# Reading an antibody interface on a spirochete anti-sigma factor antagonist

The starting design is an antibody Fv set against an anti-sigma factor antagonist from Spirochaetota, on a site of helices and neighbouring loops. Every structure here is a computed model, and every effect on binding is inferred from those models rather than measured.

Target: MEYHIEERKDVIIIYCQERLDINSSWSLEEEVMEKIDKNFKYFVFEFTNTQYISSSGIRVIVSTHNKLKSRGGALYLANPSDSVRVILKLVELEGILNIVDSLETALNAINEKRK

Starting design: VH: QVQLPESGPRLVKPSETLSLTCSVSGESISSIDYIWTWIRQHPGKGLEWIGNIDLFGGTSYSPSLKTRLTISIDTSKNQFYLRLNSATAADTAVYYCARLIETEEEDGTKALYMDVWGQGTTVTVSS VL: DIVMTQSPLSLPVTPGEPASISCRSSQSLQSKSGITRLDWYLQKPGQSPQLLIYLASKRFSGVPDRFSGSGSGTYFTLKISRVEAEDVGVYYCMQLLQQPLTFGQGTKVEIK

Co-folded model of the target and the binder:
């Protein structure tokens, strides 16, 4: 399973597929861990095309959020659909995660976080 | 203590639908840590993964069964289900439900394993 | 699909002696991040399978330390340092690297 990944300076942008099902979630975590091992600490998950997130996908989001936070970094979730927001609300994460309405907003927030 | 009893008819006629229930007891089925799994074992043979489902109803199916297979979940009843259409004698097996857990070791390594299994229920497909 | 092949398929043992079971996968079970996704299960006569080993080498809680797992890539071994009568049954390796999840054929361990 292959992800479209863009590196802009020290930010990793991962463009997620239509469904973040169990297999694709396992693949996403592998990509994230590889980049964390290379000392990246700012990530954006781009959800423009994503309509579903599995339990495995939620676990990857939470694990990535926590791991990056402990290292002084951040994860942003950009452009979640209404259906993805419903799932995030059901698991009570909507108020905890950094959710933004555009990739540009995420990049600007990361720039402010760097000093 | 978590238990996963399977239930359903023990005898199914050819061409009919095989239907089983896994009742989760001792905890809630609604957890992002768990993937709810069906596995079967043909007489005198090994284990075969059938498919799984998460708390949101997302499924994965064995390619060999996918066209006949439906797995579903009812979180309000704390149950998940197996339906296998157009049953044949080749579907005769012991059917297990199991919990696949996603967790982390102390060093951060992601672990996957099936820690809780049901007792199994034998289904015979015969005239 | 990842094919899992066990050897031997039948293993008669004498209590107190060691036993070894091998498992081979048709492709590497090591993830991109270096994690090996292999489990070992024991199905005792008349019982459901129970977990022994995960991550190729980690003993599950409550599993006696006479059980050990090793291996990487495509070749894995389960060892029982001193077989006891309660260890009889069918041992399965299982890969969890990708779906469909797949098991080896099983190795029947029995007292000779």
């Amino acid at each position: 399973m292959e992800y479209h990944i863009e590196e802009r300076k020290d930010v990793i942008i991962i463009y997620c597929q239509e469904r973040l099902d169990i297999n694709s979630s396992w693949s996403l975590e592998e990509e994230v861990m590889e980049k964390i091992d290379k000392n990246f600490k700012y990530f954006v998950f781009e959800f423009t095309n994503t309509q579903y997130i599995s339990s495995s996908g939620i676990r990857v989001i939470v694990s990535t959020h926590n791991k990056l936070k402990s290292r002084g970094g951040a994860l942003y979730l950009a452009n979640p659909s209404d259906s993805v927001r419903v799932i995030l609300k059901l698991v009570e994460l909507e108020g905890i995660l950094n959710i933004v309405d555009s990739l540009e907003t995420a990049l600007n927030a990361i720039n402010e976080k760097r000093k | 203590q978590v238990q996963l009893p399977e239930s359903g008819p023990r005898l199914v006629k050819p061409s009919e639908t095989l239907s089983l229930t896994c009742s989760v007891s001792g905890e809630s089925i609604s957890s992002i840590d768990y993937i709810w799994t069906w596995i079967r074992q043909h007489p005198g043979k090994g284990l075969e993964w059938i498919g799984n489902i998460d708390l949101f109803g997302g499924t994965s199916y064995s390619p060999s069964l996918k066209t006949r297979l439906t797995i579903s979940i009812d979180t309000s009843k704390n149950q998940f289900y197996l339906r296998l259409n157009s049953a044949t004698a080749a579907d005769t097996a012991v059917y297990y439900c199991a919990r696949l857990i996603e967790t982390e070791e102390e060093d951060g390594t992601k672990a996957l394993y099936m820690d809780v299994w049901g007792q199994g229920t034998t289904v015979t497909v015969s005239s | 699909d990842i094919v899992m092949t066990q050897s031997p398929l039948s293993l008669p043992v004498t209590p107190g002696e060691p036993a070894s079971i091998s498992c081979r996968s048709s492709q590497s079970l090591q993830s991109k991040s270096g994690i090996t996704r292999l489990d070992w299960y024991l199905q005792k006569p008349g019982q459901s399978p129970q977990l022994l080993i995960y991550l190729a080498s980690k003993r599950f809680s409550g599993v006696p330390d006479r059980f050990s797992g090793s291996g990487s890539g495509t070749y894995f071994t389960l060892k029982i340092s001193r077989v006891e009568a309660e260890d009889v049954g069918v041992y399965y390796c299982m890969q969890l690297l990708q779906q469909p999840l797949t098991f080896g054929q099983g190795t029947k361990v029995e007292i000779k």

Numbering runs sequentially along each chain, not by an antibody scheme. Binder residues are marked VH or VL; unmarked residues belong to the target.

CDR-H2 lies across Y52, S54 and S55, while CDR-H1 and CDR-H3 meet R59. CDR-H3 also reaches W26 and E29. CDR-L1 faces the acidic E30, E31 and E34, and CDR-L3 sits by N23 and W26. Each design is compared with the baseline, the best design so far, beginning with this one.

## 1. What do VH N52K and VH G58K do in CDR-H2?

Result: The pair is expected to hurt binding badly. In the baseline, VH N52 grazes I22 and the backbone of VH G58 hydrogen-bonds to Y52. With the lysines, the model finds no reliable pose, so contacts cannot explain the loss or assign it to either substitution.

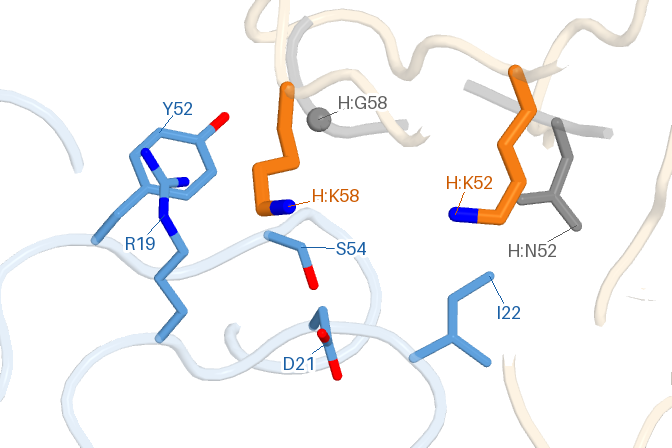
VH G58K and VH N52K near R19, D21, I22 and Y52, with old side chains gray, new ones orange and target residues blue. Throughout, dashed lines are the polar contacts of just the one model drawn; only those that persist from model to model count as bonds in the text.

## 2. How do the shorter side chains of VH F56V and VH E102D fare?

Result: They are expected to hurt. In CDR-H2, VH F56 reaches the hydrophobic I58, I87 and V91, whereas valine keeps only Y52 and S54. In CDR-H3, aspartate retains VH E102's hydrogen bond to W26 and forms a salt bridge with R59, but loses S56 and sits near the like-charged E29. Either shortening could be responsible.

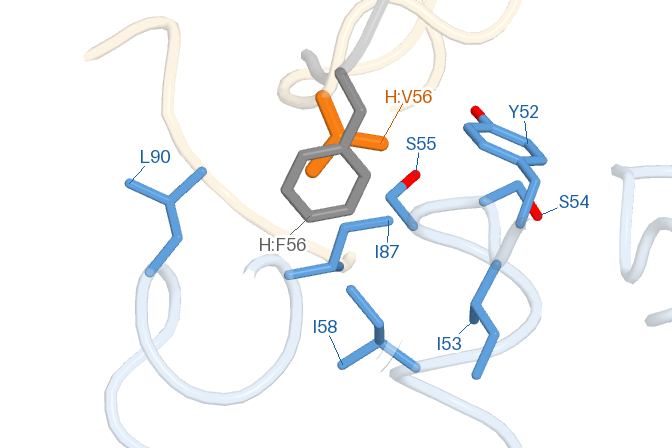
VH F56V beside Y52, S54, I58 and I87.

## 3. What follows from VH D33W with VH D54R?

Result: A large drop in binding is expected. The substitutions remove a CDR-H1 salt bridge to R59 and a CDR-H2 aspartate that hydrogen-bonds to Y52 and the S55 backbone. Bulkier residues may fit these polar sites poorly, but no dependable pose emerges to confirm it.

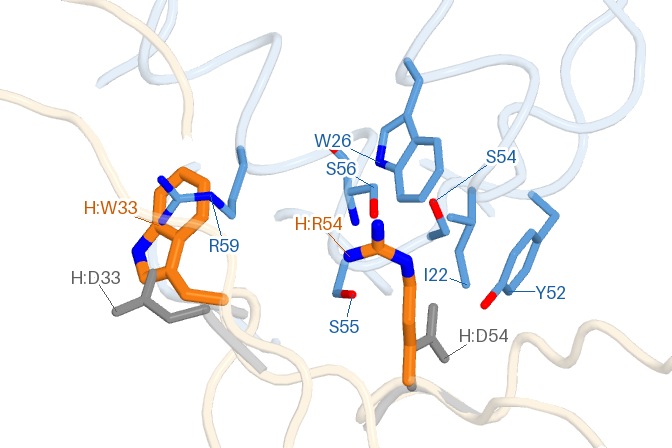
VH D54R and VH D33W laid onto the baseline pose, near Y52, S55 and R59.

## 4. What happens with VH E102W and VH T103Y in CDR-H3?

Result: These aromatics are expected to hurt severely. Tryptophan rests against E29, R59 and V60, giving up the glutamate's hydrogen bonds to W26, S56 and R59. VH T103 only brushes R59, and tyrosine finds no stable partner. VL S33 also loses its bonds to E30. The new packing apparently cannot replace the polar network.

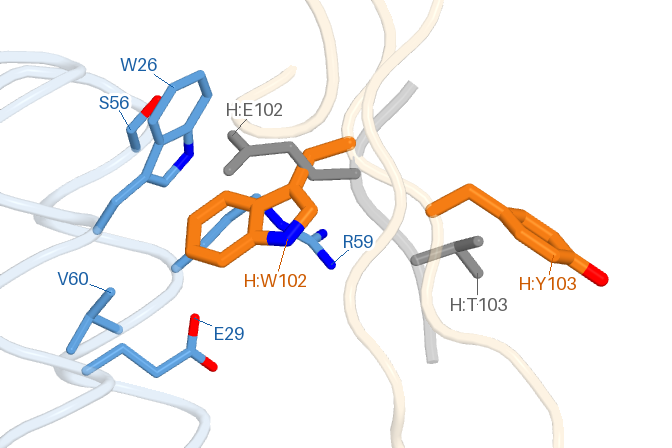
VH E102W and VH T103Y with W26, E29, S56, R59 and V60.

## 5. And VH F56V paired with VL L96V?

Result: This combination is expected to hurt. VH V56 reaches I87 and L90 this time, but lacks the ring's contacts with S55, I58 and V91. In CDR-L3, VL position 96 skims W26 with either residue. Both designs carrying VH F56V fall behind, suggesting that the patch prefers the larger ring, though neither isolates it.

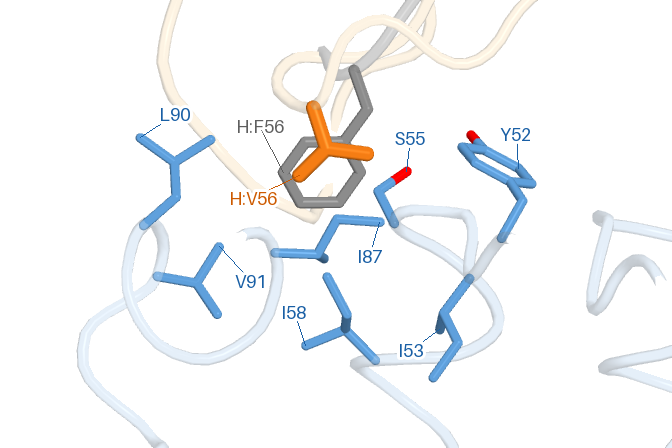
VH F56V with S55, I58, I87, L90 and V91.

## 6. Where do VH E102A and VL Q99L lead?

Result: Weaker binding is expected. Alanine touches only R59, dropping the glutamate's hydrogen bonds. In CDR-L3, leucine keeps VL Q99's backbone bond to N23 and adds packing on I22 and W26. The lost bonds are the likelier cause, although the substitutions come together.

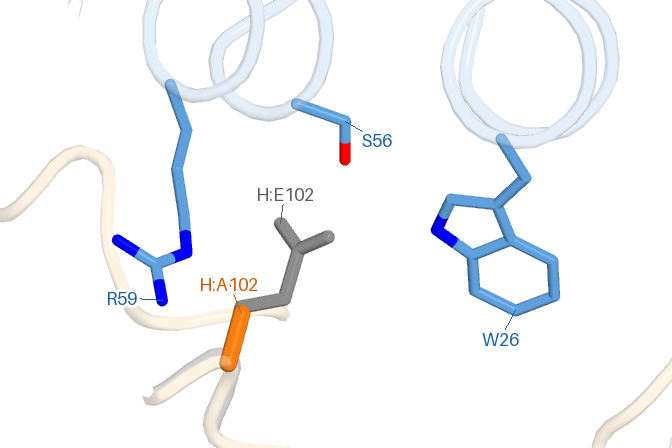
VH E102A near W26, S56 and R59.

## 7. What does VH E102F do alone?

Result: By itself, it is expected to hurt. Phenylalanine lies against the same neighbours, W26, S56 and R59, but hydrogen-bonds to none. Taken with the other variants here, this suggests a site that needs both glutamate's carboxylate and its reach.

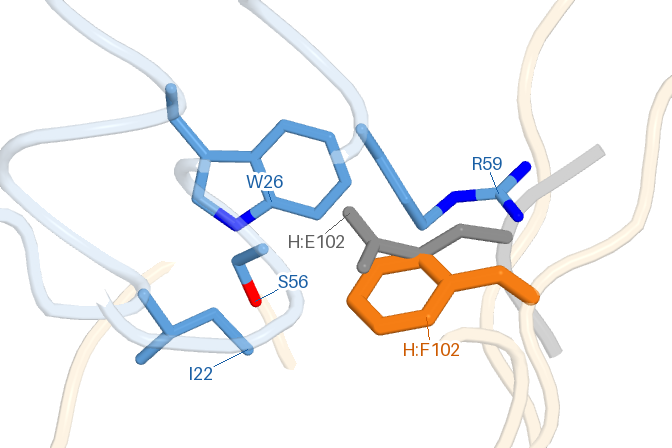
VH E102F among I22, W26, S56 and R59.

## 8. How does VH S60D play out?

Result: Little change in binding is expected. This CDR-H2 serine makes only glancing contact with I22, and aspartate puts a negative charge near D21. The position may be peripheral enough to tolerate the repulsion.

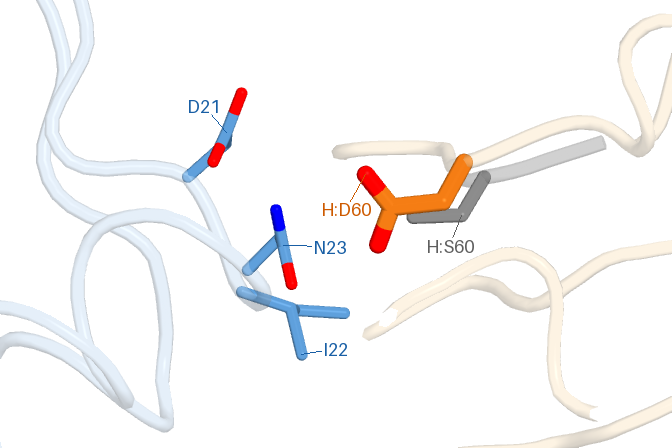
VH S60D near D21, I22 and N23.

## 9. What comes of VH D54L with VL Q99Y?

Result: Together they are expected to hurt greatly. Leucine cannot supply VH D54's side-chain hydrogen bonding, and tyrosine adds bulk where VL Q99 meets N23. No trustworthy pose is available, so the cause stays uncertain, though both designs replacing VH D54 share this fate.

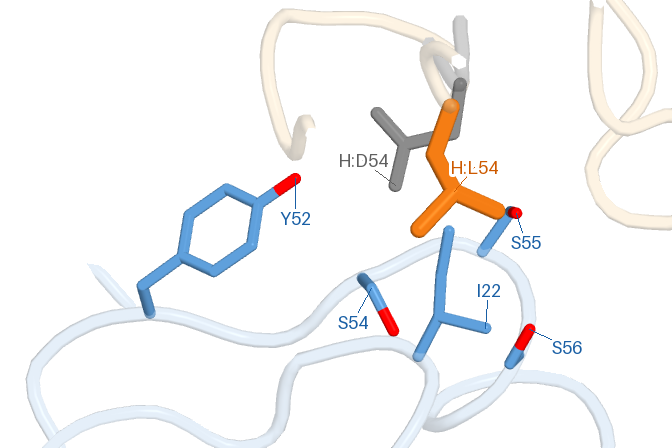
VH D54L laid onto the baseline pose, beside Y52, S54 and S55.

## 10. What is the effect of VH G58F?

Result: This substitution is expected to help, and it enters the baseline. Glycine offers a backbone bond to Y52; phenylalanine instead spreads over R19, D21, Y52, I53 and S54. VH D54 meanwhile moves a hydrogen bond from Y52 to S55. The flat ring probably covers loop surface that glycine leaves bare.

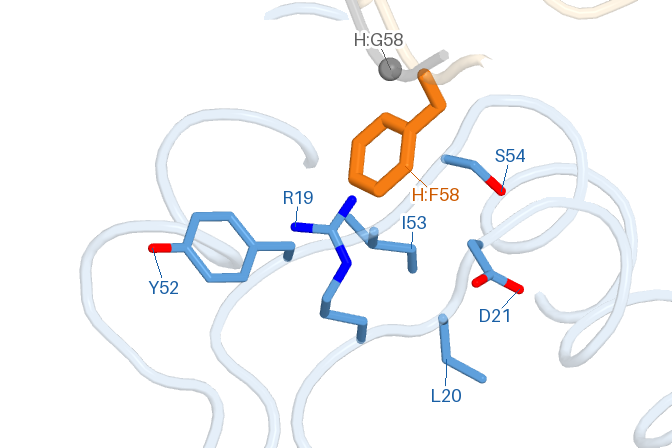
VH G58F with R19, L20, D21, Y52, I53 and S54.

## 11. What about VL S31G and VL S33M in CDR-L1?

Result: The pair is expected to be neutral. Both serines hydrogen-bond to E30, and those bonds disappear, while VL position 33 still packs on the target's M33. The bonds may be worth little because water can substitute for them. The serines stay.

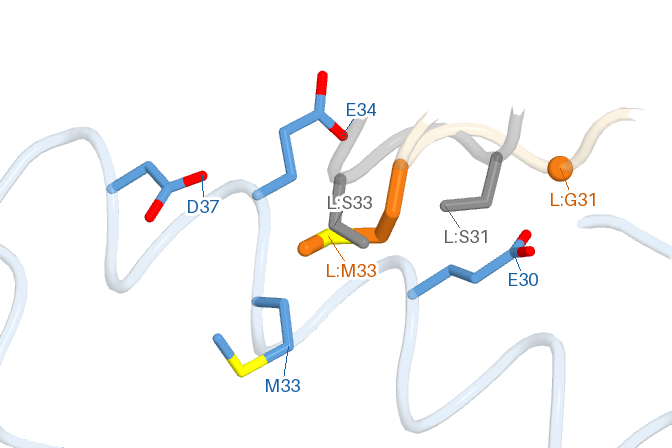
VL S33M and VL S31G near the target's E30, M33 and E34.

## 12. How does the interface respond to VH I32L and VL L97F?

Result: The two are expected to help, and both are carried forward. In CDR-H1, leucine keeps S55 and I58 but lets go of R59. In CDR-L3, VL position 97 trades a faint touch on W26 for a backbone hydrogen bond to N23. Elsewhere, VH F58 gains L20 and the VH T59 backbone bonds to R19, while some packing on I22, E29 and E30 is lost. The Fv may be seated slightly differently; neither substitution can take sole credit.

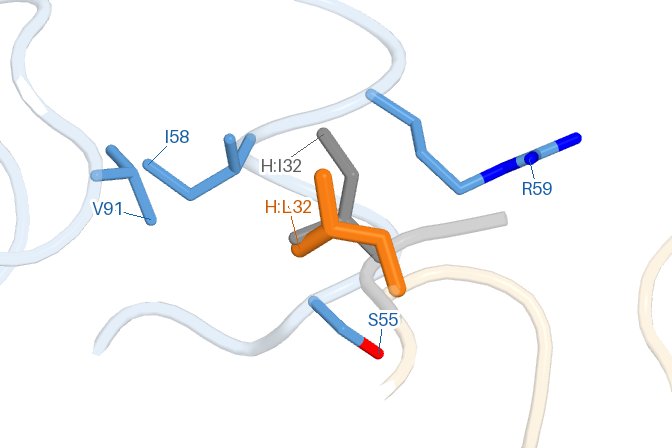
VH I32L with S55, I58, R59 and V91.

## 13. What do VH K110R and VL L101Y bring?

Result: They are expected neither to help nor to hurt, so the baseline stands. In CDR-H3, arginine preserves lysine's salt bridge to E29, its packing on W26 and its nearness to the like-charged R59. In CDR-L3, VL L101 by now has no stable contact, and tyrosine merely grazes I22. Either positive residue seems to suit E29.

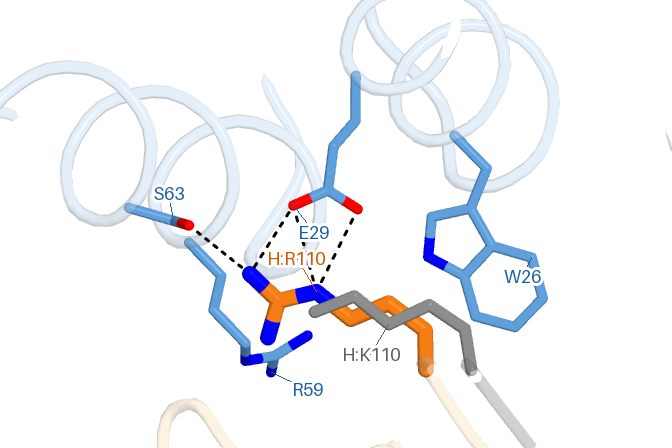
VH K110R near W26, E29 and R59.

## 14. How do VH L32Q and VH F58L compare with the baseline?

Result: They are expected to hurt substantially. Glutamine exchanges packing on S55 and I58 for backbone hydrogen bonds to S55 and R59. At VH position 58, leucine loses the ring's contacts with L20 and I53. Both substitutions give up hydrophobic contact, a plausible cause, but their shares cannot be separated.

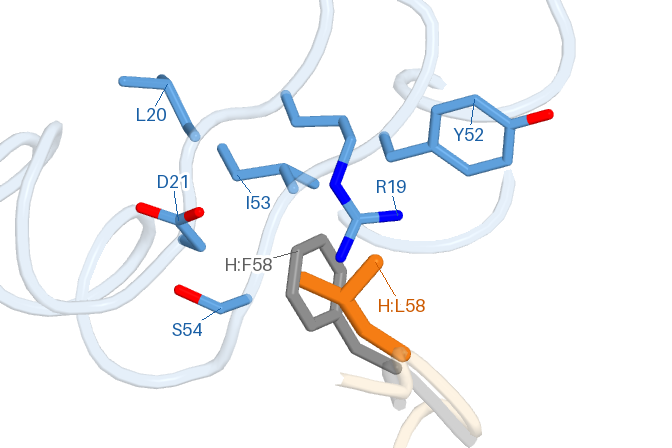
VH F58L with R19, L20, D21, Y52, I53 and S54.

## 15. What happens when VH L112G accompanies VL L101Y?

Result: This pairing is expected to help and becomes the baseline. In CDR-H3, glycine surrenders leucine's packing on I22 and W26. Yet VL Y101 now packs against N23 and hydrogen-bonds to it, while VH I35 regains I22 and VL I35 meets E30. The same tyrosine brings no gain in design 13, so removing the leucine may give it room. Glycine alone is untested.

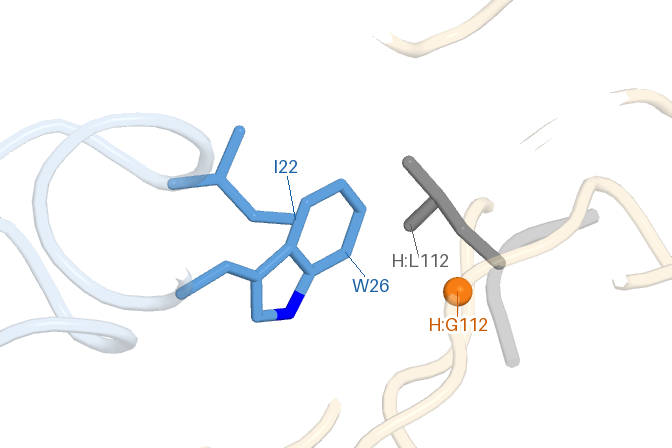
VH L112G beside I22 and W26.

## 16. What changes with VL L96I and VL Y101R?

Result: Binding is expected to stay about level, and neither is adopted. Isoleucine keeps the backbone bond from VL position 96 to N23 and adds packing on W26. Arginine hydrogen-bonds to N23 as tyrosine does, without the packing. That bond apparently needs no particular side-chain shape.

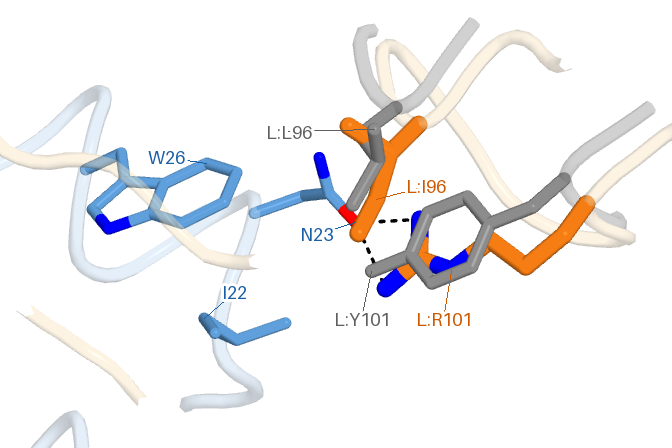
VL Y101R and VL L96I with I22, N23 and W26.

## 17. And with VL L96F and VL Y101W?

Result: No appreciable difference is expected, leaving the baseline in place. Phenylalanine retains the backbone bond to N23. Tryptophan also hydrogen-bonds to N23, packing on I22 instead. Preserving these bonds may be why the different side chains are tolerated.

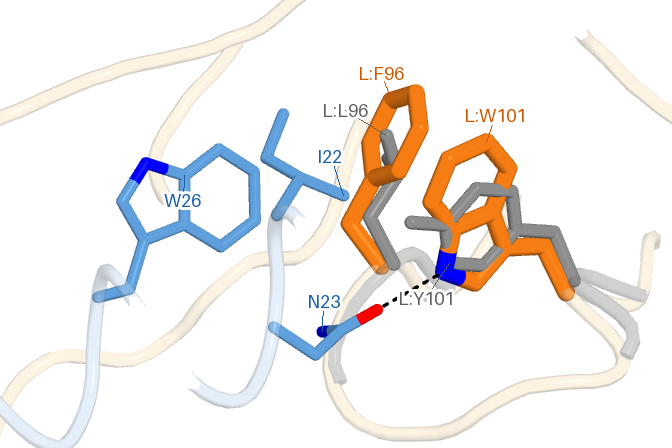
VL Y101W and VL L96F with I22, N23 and W26.

## What the predictions favor

Design 15 is the best overall, carrying VH I32L, VH G58F, VH L112G, VL L97F and VL L101Y. Its interface is modelled with confidence, and it is predicted to bind far better than the starting design.

Final design: VH: QVQLPESGPRLVKPSETLSLTCSVSGESISSLDYIWTWIRQHPGKGLEWIGNIDLFGFTSYSPSLKTRLTISIDTSKNQFYLRLNSATAADTAVYYCARLIETEEEDGTKAGYMDVWGQGTTVTVSS VL: DIVMTQSPLSLPVTPGEPASISCRSSQSLQSKSGITRLDWYLQKPGQSPQLLIYLASKRFSGVPDRFSGSGSGTYFTLKISRVEAEDVGVYYCMQLFQQPYTFGQGTKVEIK

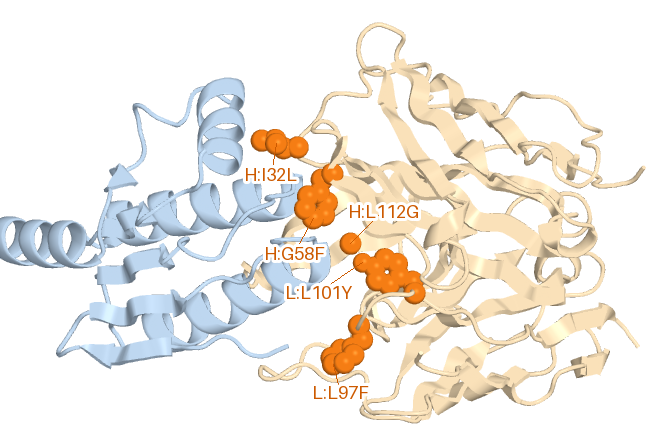
The final complex, with the target pale blue, the binder pale orange and side chains that differ from the start as orange spheres.

The predictions favor two aromatic rings in CDR-H2: VH F56 on the patch formed by I58, I87, L90 and V91, and VH F58 across the loops at R19 to D21 and Y52 to S54. Only the latter is tested alone. Nearby, a hydrophobic residue at VH position 32 suits S55 and I58.

The polar core favors VH E102 for W26, S56 and R59, supported by VH D33 at R59 and VH D54 at S55. Positive side chains, VH K110 and VL K32, match the acidic stretch from E29 to E34. N23 takes hydrogen bonds from the CDR-L3 backbone and from VL position 101, where tyrosine, arginine or tryptophan serves alongside VH G112.

The models argue against replacing VH E102. With less certainty, since the substitutions come in pairs, they also argue against shrinking either CDR-H2 ring, making VH position 32 polar, replacing VH D33 or VH D54, and putting lysines at VH positions 52 and 58.